Mutating a minibinder against a Brassica RNase H type-1 domain-containing protein

Target sequence: MPEETTLCNTDAAWNPSSREAGLGWIFSTHETSTFQGSQFQTHVQSAIAAEALAVRAALTHAIHLGVIKIWLRSDSLGLIRAIASVSKPKNLHGILLDIEALSSSFSFCCFSFTPRESNGLADSVAKASLCNMNPLGPGPRNDSFSALWKFS

Starting binder: MSRISEETKKIVRERAEELLAEYVDDDEAGKYRFLIRGSENNPNRVVLSLPPGGIAIVFYLNTTDEEERQDIYLEMVEFFFEALEELEEEEDDD

This is the structural model for those sequences.
Amino acid sequence: MPEETTLCNTDAAWNPSSREAGLGWIFSTHETSTFQGSQFQTHVQSAIAAEALAVRAALTHAIHLGVIKIWLRSDSLGLIRAIASVSKPKNLHGILLDIEALSSSFSFCCFSFTPRESNGLADSVAKASLCNMNPLGPGPRNDSFSALWKFS
Amino acid sequence: MSRISEETKKIVRERAEELLAEYVDDDEAGKYRFLIRGSENNPNRVVLSLPPGGIAIVFYLNTTDEEERQDIYLEMVEFFFEALEELEEEEDDD
Repeated sequence: MPEETTLCNTDAAWNPSSREAGLGWIFSTHETSTFQGSQFQTHVQSAIAAEALAVRAALTHAIHLGVIKIWLRSDSLGLIRAIASVSKPKNLHGILLDIEALSSSFSFCCFSFTPRESNGLADSVAKASLCNMNPLGPGPRNDSFSALWKFS
Repeated sequence: MSRISEETKKIVRERAEELLAEYVDDDEAGKYRFLIRGSENNPNRVVLSLPPGGIAIVFYLNTTDEEERQDIYLEMVEFFFEALEELEEEEDDD
């Protein structure tokens, strides 16, 4: 792993009935420091679209934090293959173009697969975002970082 | 513009062959072909894969210093084979 690379794990929880998604991501720096972000999103067309949106949101957040080297991992092999593909699936085309455009903001940006057993924290954050659409009121400390991203 | 240089491809391929020999039996090594693919539409985009294995790593390297680029390519090859070992355990379960 290149020196001073921020690790990022992403996941999404998608409700096919409501077409709502909880997006979640975890940043890890150098062993012990962690940041997280989440976003609730409506009008999401599919589970793989939700996963792609989580990647896009994580990259956007990383750029805002001033991250210049990022390694992003997803437990969606289908998404990683779509990102690696020469031709982009039509149903993901806009999101994947955004991901590629965002990647140019980093001196190093990597996408790879990670097993579900290694992605539990991102999964928990994503599920919490979907289930916890009504935060426990405007507490000054609870998920204020996550709430900031909901309005972007 | 510039794709992965031929010198870099050679060095990276040699390192990948060393790592492949360490991580699989000689018998199994013949089934795999390590691929480094650039993109004509985005010369900074690189895909590493080892067919018929299911893993791929995609990275964007936007630095212009060739020594730094080469170092990162070699690091990515090392991480690729670490990830390959982990993925093989999962495929055996499936």

All structures and binding outcomes here are computed predictions, not measurements.

In the starting binder, helix residue F79 packs against target W71, and E86 against target P115. Do F79H and E86Q improve binding? No, predicted binding stays about the same. H79 still meets W71, while Q86 makes no steady contact, suggesting that the P115 contact adds little here. The starting design remains the baseline.

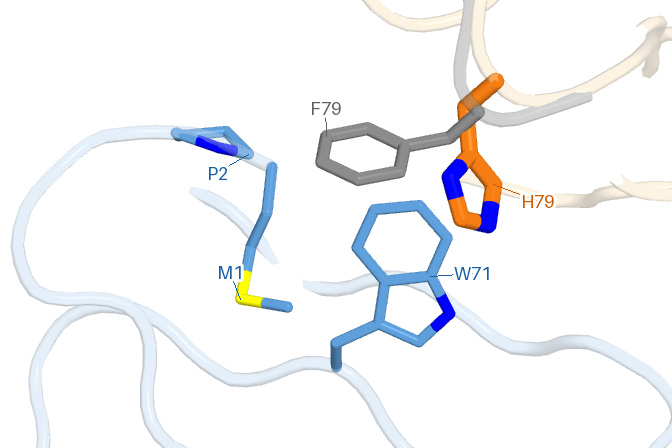
F79H near target M1, P2 and W71, with the old side chain gray, the new one orange and target residues blue. Throughout, dashed lines are the polar contacts of just the one model drawn; the text counts only contacts that most of the models share.

Binder helix residues F80 and A83 have no steady target contact. Do F80V and A83E raise, lower or preserve binding? They are predicted to raise it. V80 stays off the target and E83 only grazes target F113, but binder I57 gains packing against target W71 and C110, and binder E68 forms a salt bridge with target K69. The benefit may be indirect, through how the helix settles. Both mutations enter the baseline.

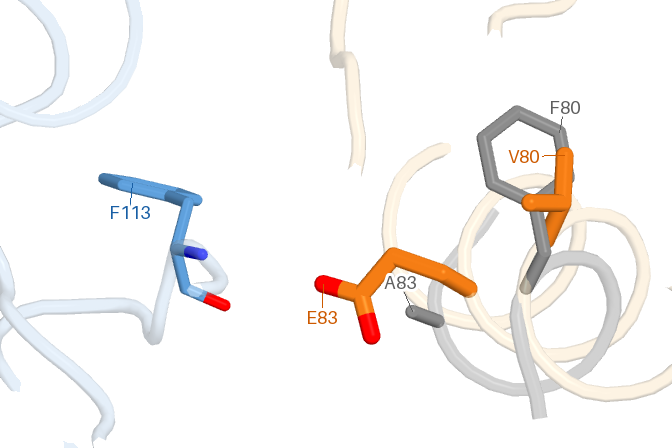
A83E and F80V near target F113.

On the binder's third strand, I57 packs against target W71, C110 and S112. Y60 lies against target E100, S103 and F111, and its backbone hydrogen-bonds with target C109. Is I57L with Y60D affinity-enhancing, affinity-reducing or neutral? It is predicted to be strongly affinity-reducing, and no reliable bound arrangement emerges. Aspartate would replace a broad ring with a negative charge near E100, a plausible cause, though I57L may contribute. The baseline stands.

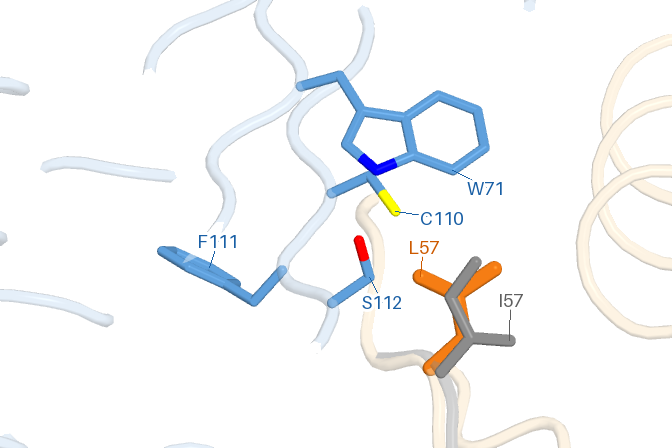
I57L overlaid on the baseline pose, near target W71, C110, F111 and S112.

Binder Y60 has those same contacts, and helix residue E90 brushes target P115. Are Y60A and E90Q likely to hurt the interaction? Yes, the predicted loss is large. Q90 still brushes P115, but A60 keeps only the backbone bond. The binder shifts, and its N42 and R45 lose hydrogen bonds to target E100 and A84, respectively. Alanine is probably too small to replace the ring's packing. Neither mutation is kept.

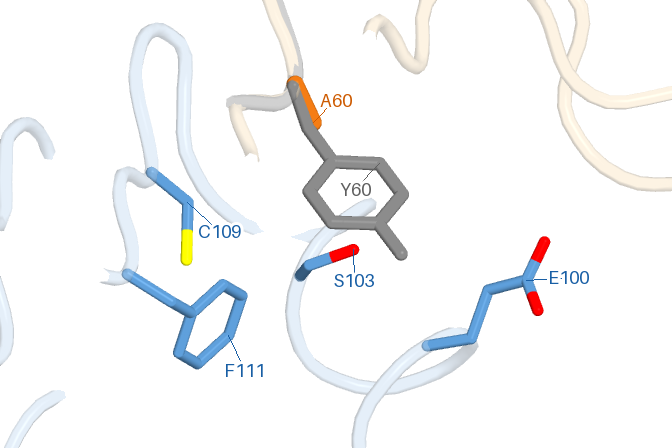
Y60A near target E100, S103, C109 and F111.

In the binder's third helix, E75 lightly contacts target M1 and P2, while F79 rests on target W71 and S112. Is the E75M, F79M variant the better binder? No, it is predicted to be comparable. M75 packs against M1 and P2, and M79 retains W71, but binder I57 loses target W71 and C110. Gains and losses may cancel, and the baseline is unchanged.

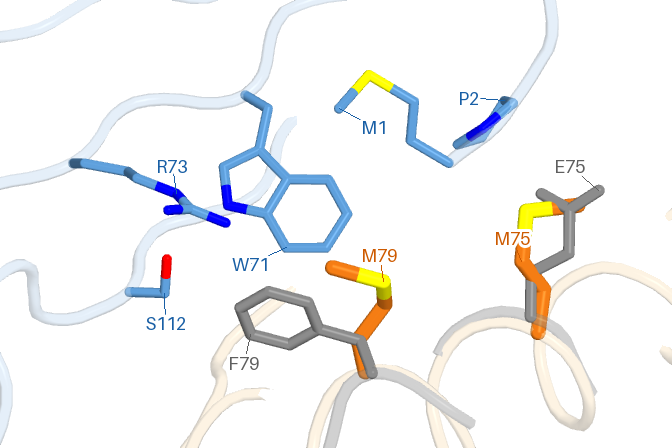
F79M and E75M near target M1, P2, W71, R73 and S112.

Beside binder Y60, which covers target E100, S103 and F111, L61 skims target S107 and F108. Do Y60H and L61A make the binder bind better? No, predicted binding is far worse. H60 keeps the C109 backbone bond and hydrogen-bonds to the S103 backbone, but no longer packs against E100 or F111. A61 makes the same light contacts as leucine. The new polar bond apparently cannot repay the lost packing, although a shorter residue 61 could also loosen the binder's fold. Both are discarded.

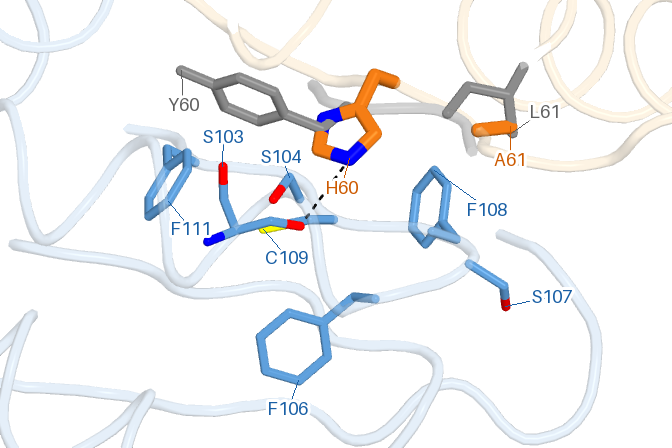
Y60H and L61A near target S103, S104, F106, S107, F108, C109 and F111.

Binder strand residues V47 and L61 make only glancing contacts, V47 with target A84 and L61 with target S107 and F108. Do V47L and L61K raise, lower or preserve binding? They lower predicted binding sharply, leaving no dependable pose. Such light contacts do not explain this; the mutations may disturb the binder's own sheet. The baseline stays.

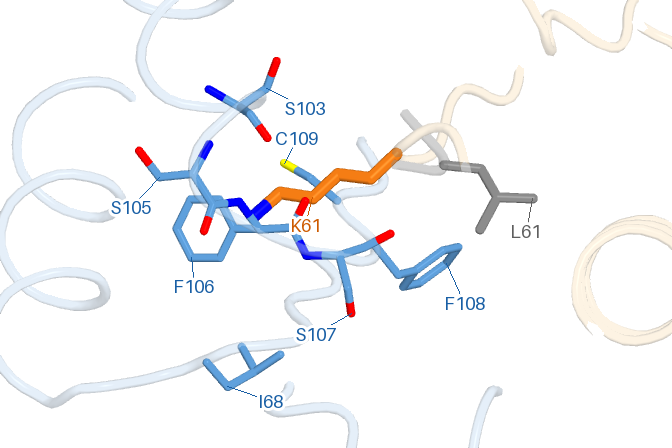
L61K overlaid on the baseline pose, near target I68, S103 and S105 through C109.

Binder strand residue V58 packs against target I83 and A84 and pairs its backbone with target F111. Binder helix residue M76 contacts target P2, W71 and F108. How would you classify V58F with M76Y? It is strongly affinity-reducing in the prediction, with no trustworthy complex. Either bulky ring could crowd a site suited to a slimmer side chain. Neither is retained.

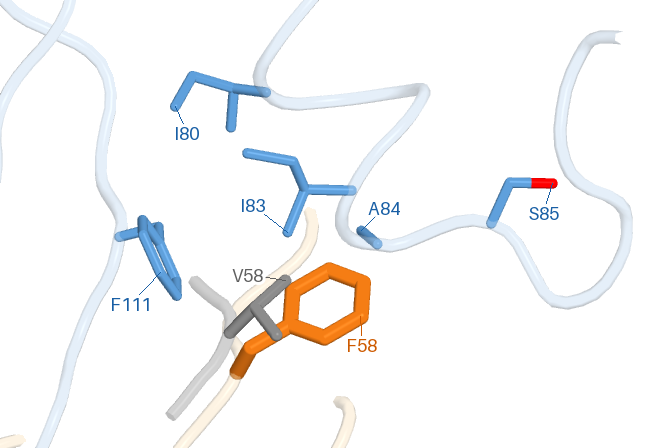
V58F overlaid on the baseline pose, near target I80, I83, A84, S85 and F111.

From the binder's second strand, R45 hydrogen-bonds to the backbone of target I83, A84 and S85, despite the nearby positive charge of target K88. Binder helix residue E68 forms a salt bridge with target K69. Would R45M and E68P harm the interaction? Yes, severely in the prediction, which finds no convincing placement. Methionine cannot supply arginine's hydrogen bonds, while proline removes the charge and may distort the helix. The baseline holds.

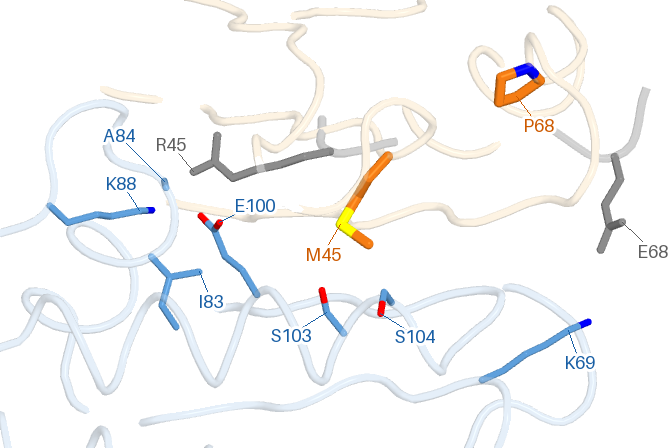
R45M and E68P near target K69, I83, A84, K88, E100, S103 and S104.

Again binder R45 holds the target backbone at I83 to S85, and binder E68 pairs with target K69. Is R45Y with E68N predicted to be the better binder? No, it is predicted far worse, with no reliable pose. Tyrosine's single hydroxyl probably cannot replace arginine's several donors, and neutral asparagine cannot form a salt bridge. The pair is dropped.

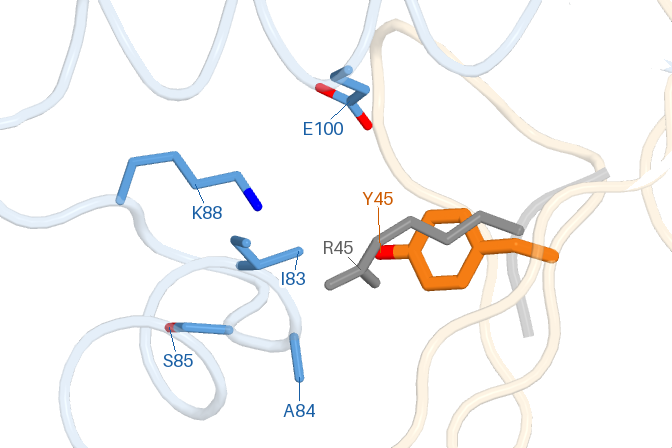
R45Y near target I83, A84, S85, K88 and E100.

Binder loop residue N62 hydrogen-bonds to the backbone of target S103, F106 and S107. Does N62H, together with R45Y at the contact with target I83 to S85, improve binding? No, predicted binding falls steeply, and the pose is again uncertain. Binder E68 is intact this time, which strengthens suspicion of R45Y, but histidine may also fit poorly where asparagine's small amide sat. Neither is carried forward.

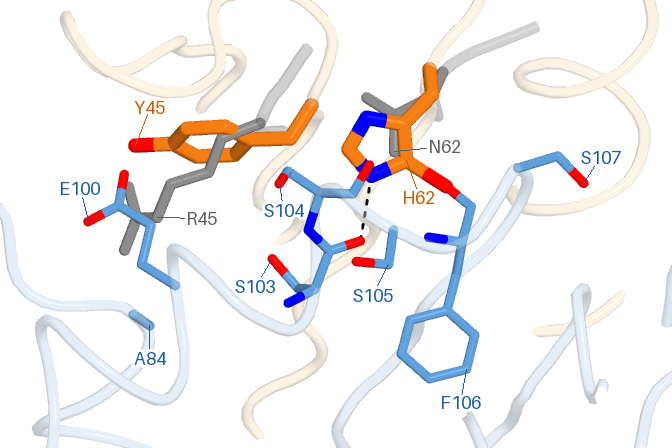
N62H and R45Y near target A84, E100 and S103 through S107.

Binder R45 reaches three target backbone positions, and binder F79 lies on target W71 and S112. What do R45Q and F79I do to binding? They are predicted to lower it greatly. Q45 bonds only to target I83, while I79 packs against target M1 and W71. Binder R37 and S39 gain hydrogen bonds, but the N42 bond to target E100 and the E68 salt bridge disappear. Since position 79 tolerated other substitutions, losing arginine is the likelier cause. The baseline is retained.

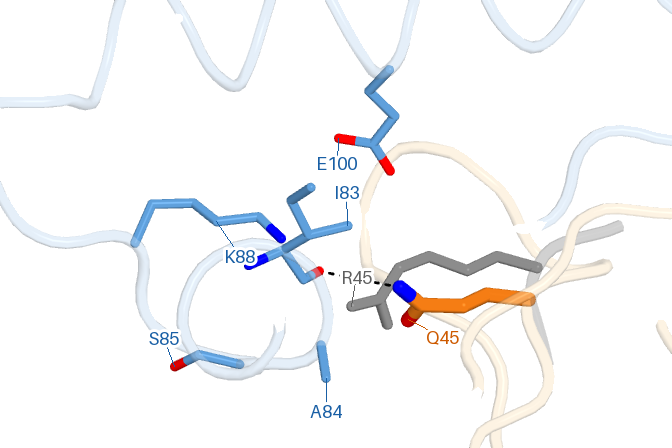
R45Q near target I83, A84, S85, K88 and E100.

Binder strand residue L48 has no steady target contact, and loop residue I55 packs against target F113. Are L48M and I55H affinity-enhancing, affinity-reducing or neutral? They are predicted to be affinity-enhancing. M48 remains off the target, while H55 contacts both F113 and target L77, and binder E90 packs against target P115. The flat histidine ring may span this patch better, though M48 could help from within the fold. Both join the baseline.

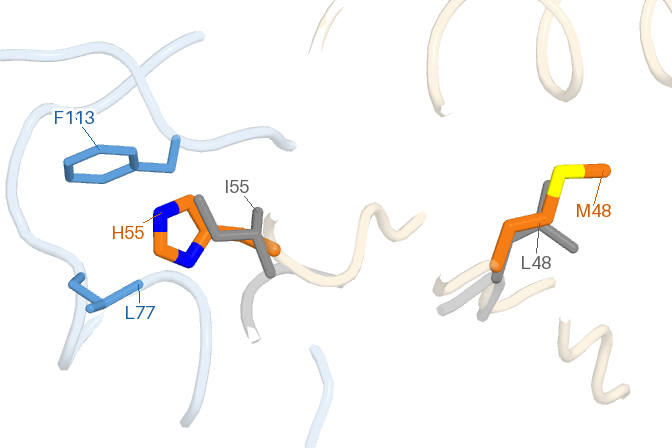
I55H and L48M near target L77 and F113.

Binder loop residue N41 makes no steady target contact, while helix residue L87 rests against target F113. Are N41S and L87I likely to hurt? No, the predicted interaction stays about the same. Neither new residue has a steady contact. Binder E90 loses its packing on target P115 but also its proximity to the like-charged target E117, so this edge seems forgiving. The baseline does not change.

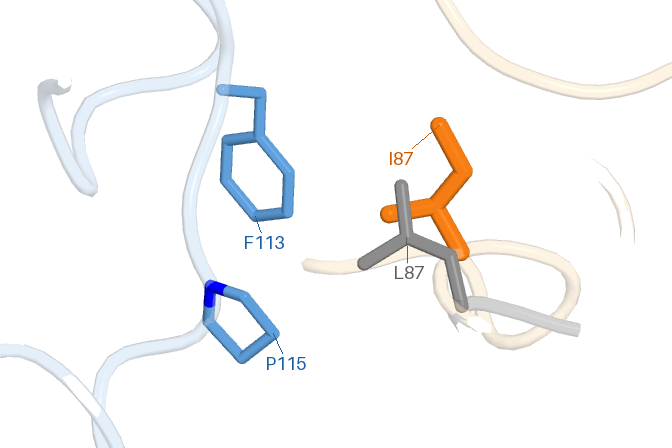
L87I near target F113 and P115.

Binder strand residue S49 has no steady target contact, and Y60 still packs against target E100, S103 and F111. Is the S49V, Y60F variant the better binder? No, it is predicted much worse. F60 keeps tyrosine's contacts and V49 adds none, yet binder H55 loses target L77, and binder N62 and T63 lose contacts with target S107. The retained ring contacts leave the drop unexplained; either the missing hydroxyl or valine's effect on the sheet could matter. Neither mutation is kept.

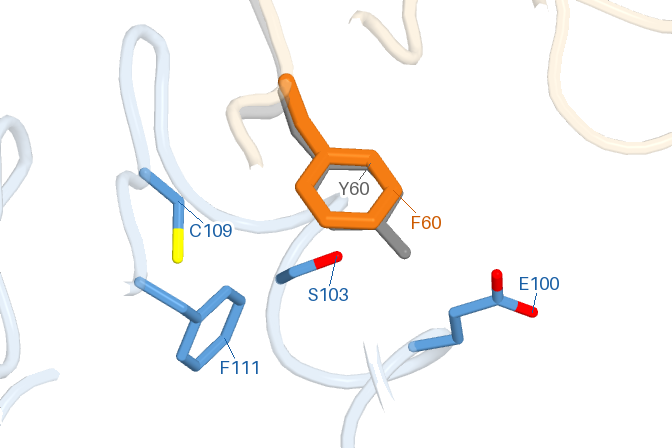
Y60F near target E100, S103, C109 and F111.

The best design carries L48M, I55H, F80V and A83E. It is predicted to bind far better than the starting binder, with a confidently modelled interface.

Final binder: MSRISEETKKIVRERAEELLAEYVDDDEAGKYRFLIRGSENNPNRVVMSLPPGGHAIVFYLNTTDEEERQDIYLEMVEFVFEELEELEEEEDDD

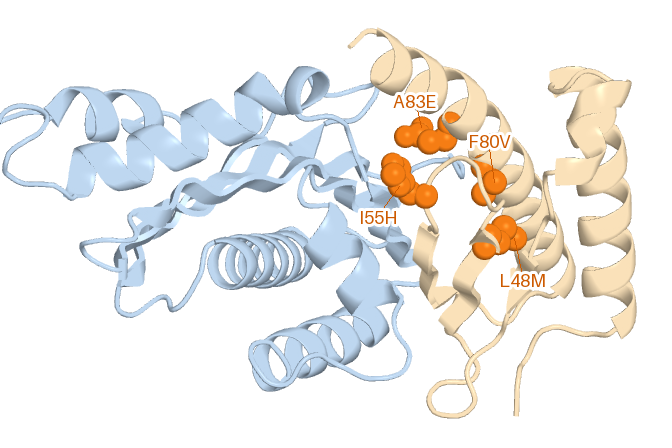
The final complex, with the target pale blue, the binder pale orange and the mutated side chains as orange spheres.

The predictions favor a binder strand that pairs with the target's backbone at C109 and F111, through binder Y60 and V58. They favor tyrosine at 60, compact valine at 58, and hydrophobic I57, F59, I72 and M76 over the target surface around W71, F108, C110 and S112. Polar anchors surround this core: binder R45 at the target's I83 to S85 backbone, N62 at S103 to S107, N42 at E100 and acidic E68 at K69. Histidine at binder position 55 appears to suit target L77 and F113, while binder positions 75, 79, 86 and 87 allow some variation.

The predictions argue most consistently against replacing binder R45 or Y60, and also caution against bulky rings at 58 and 76 and changes to L61. Because every mutation came with a partner, these single-position preferences remain inferences.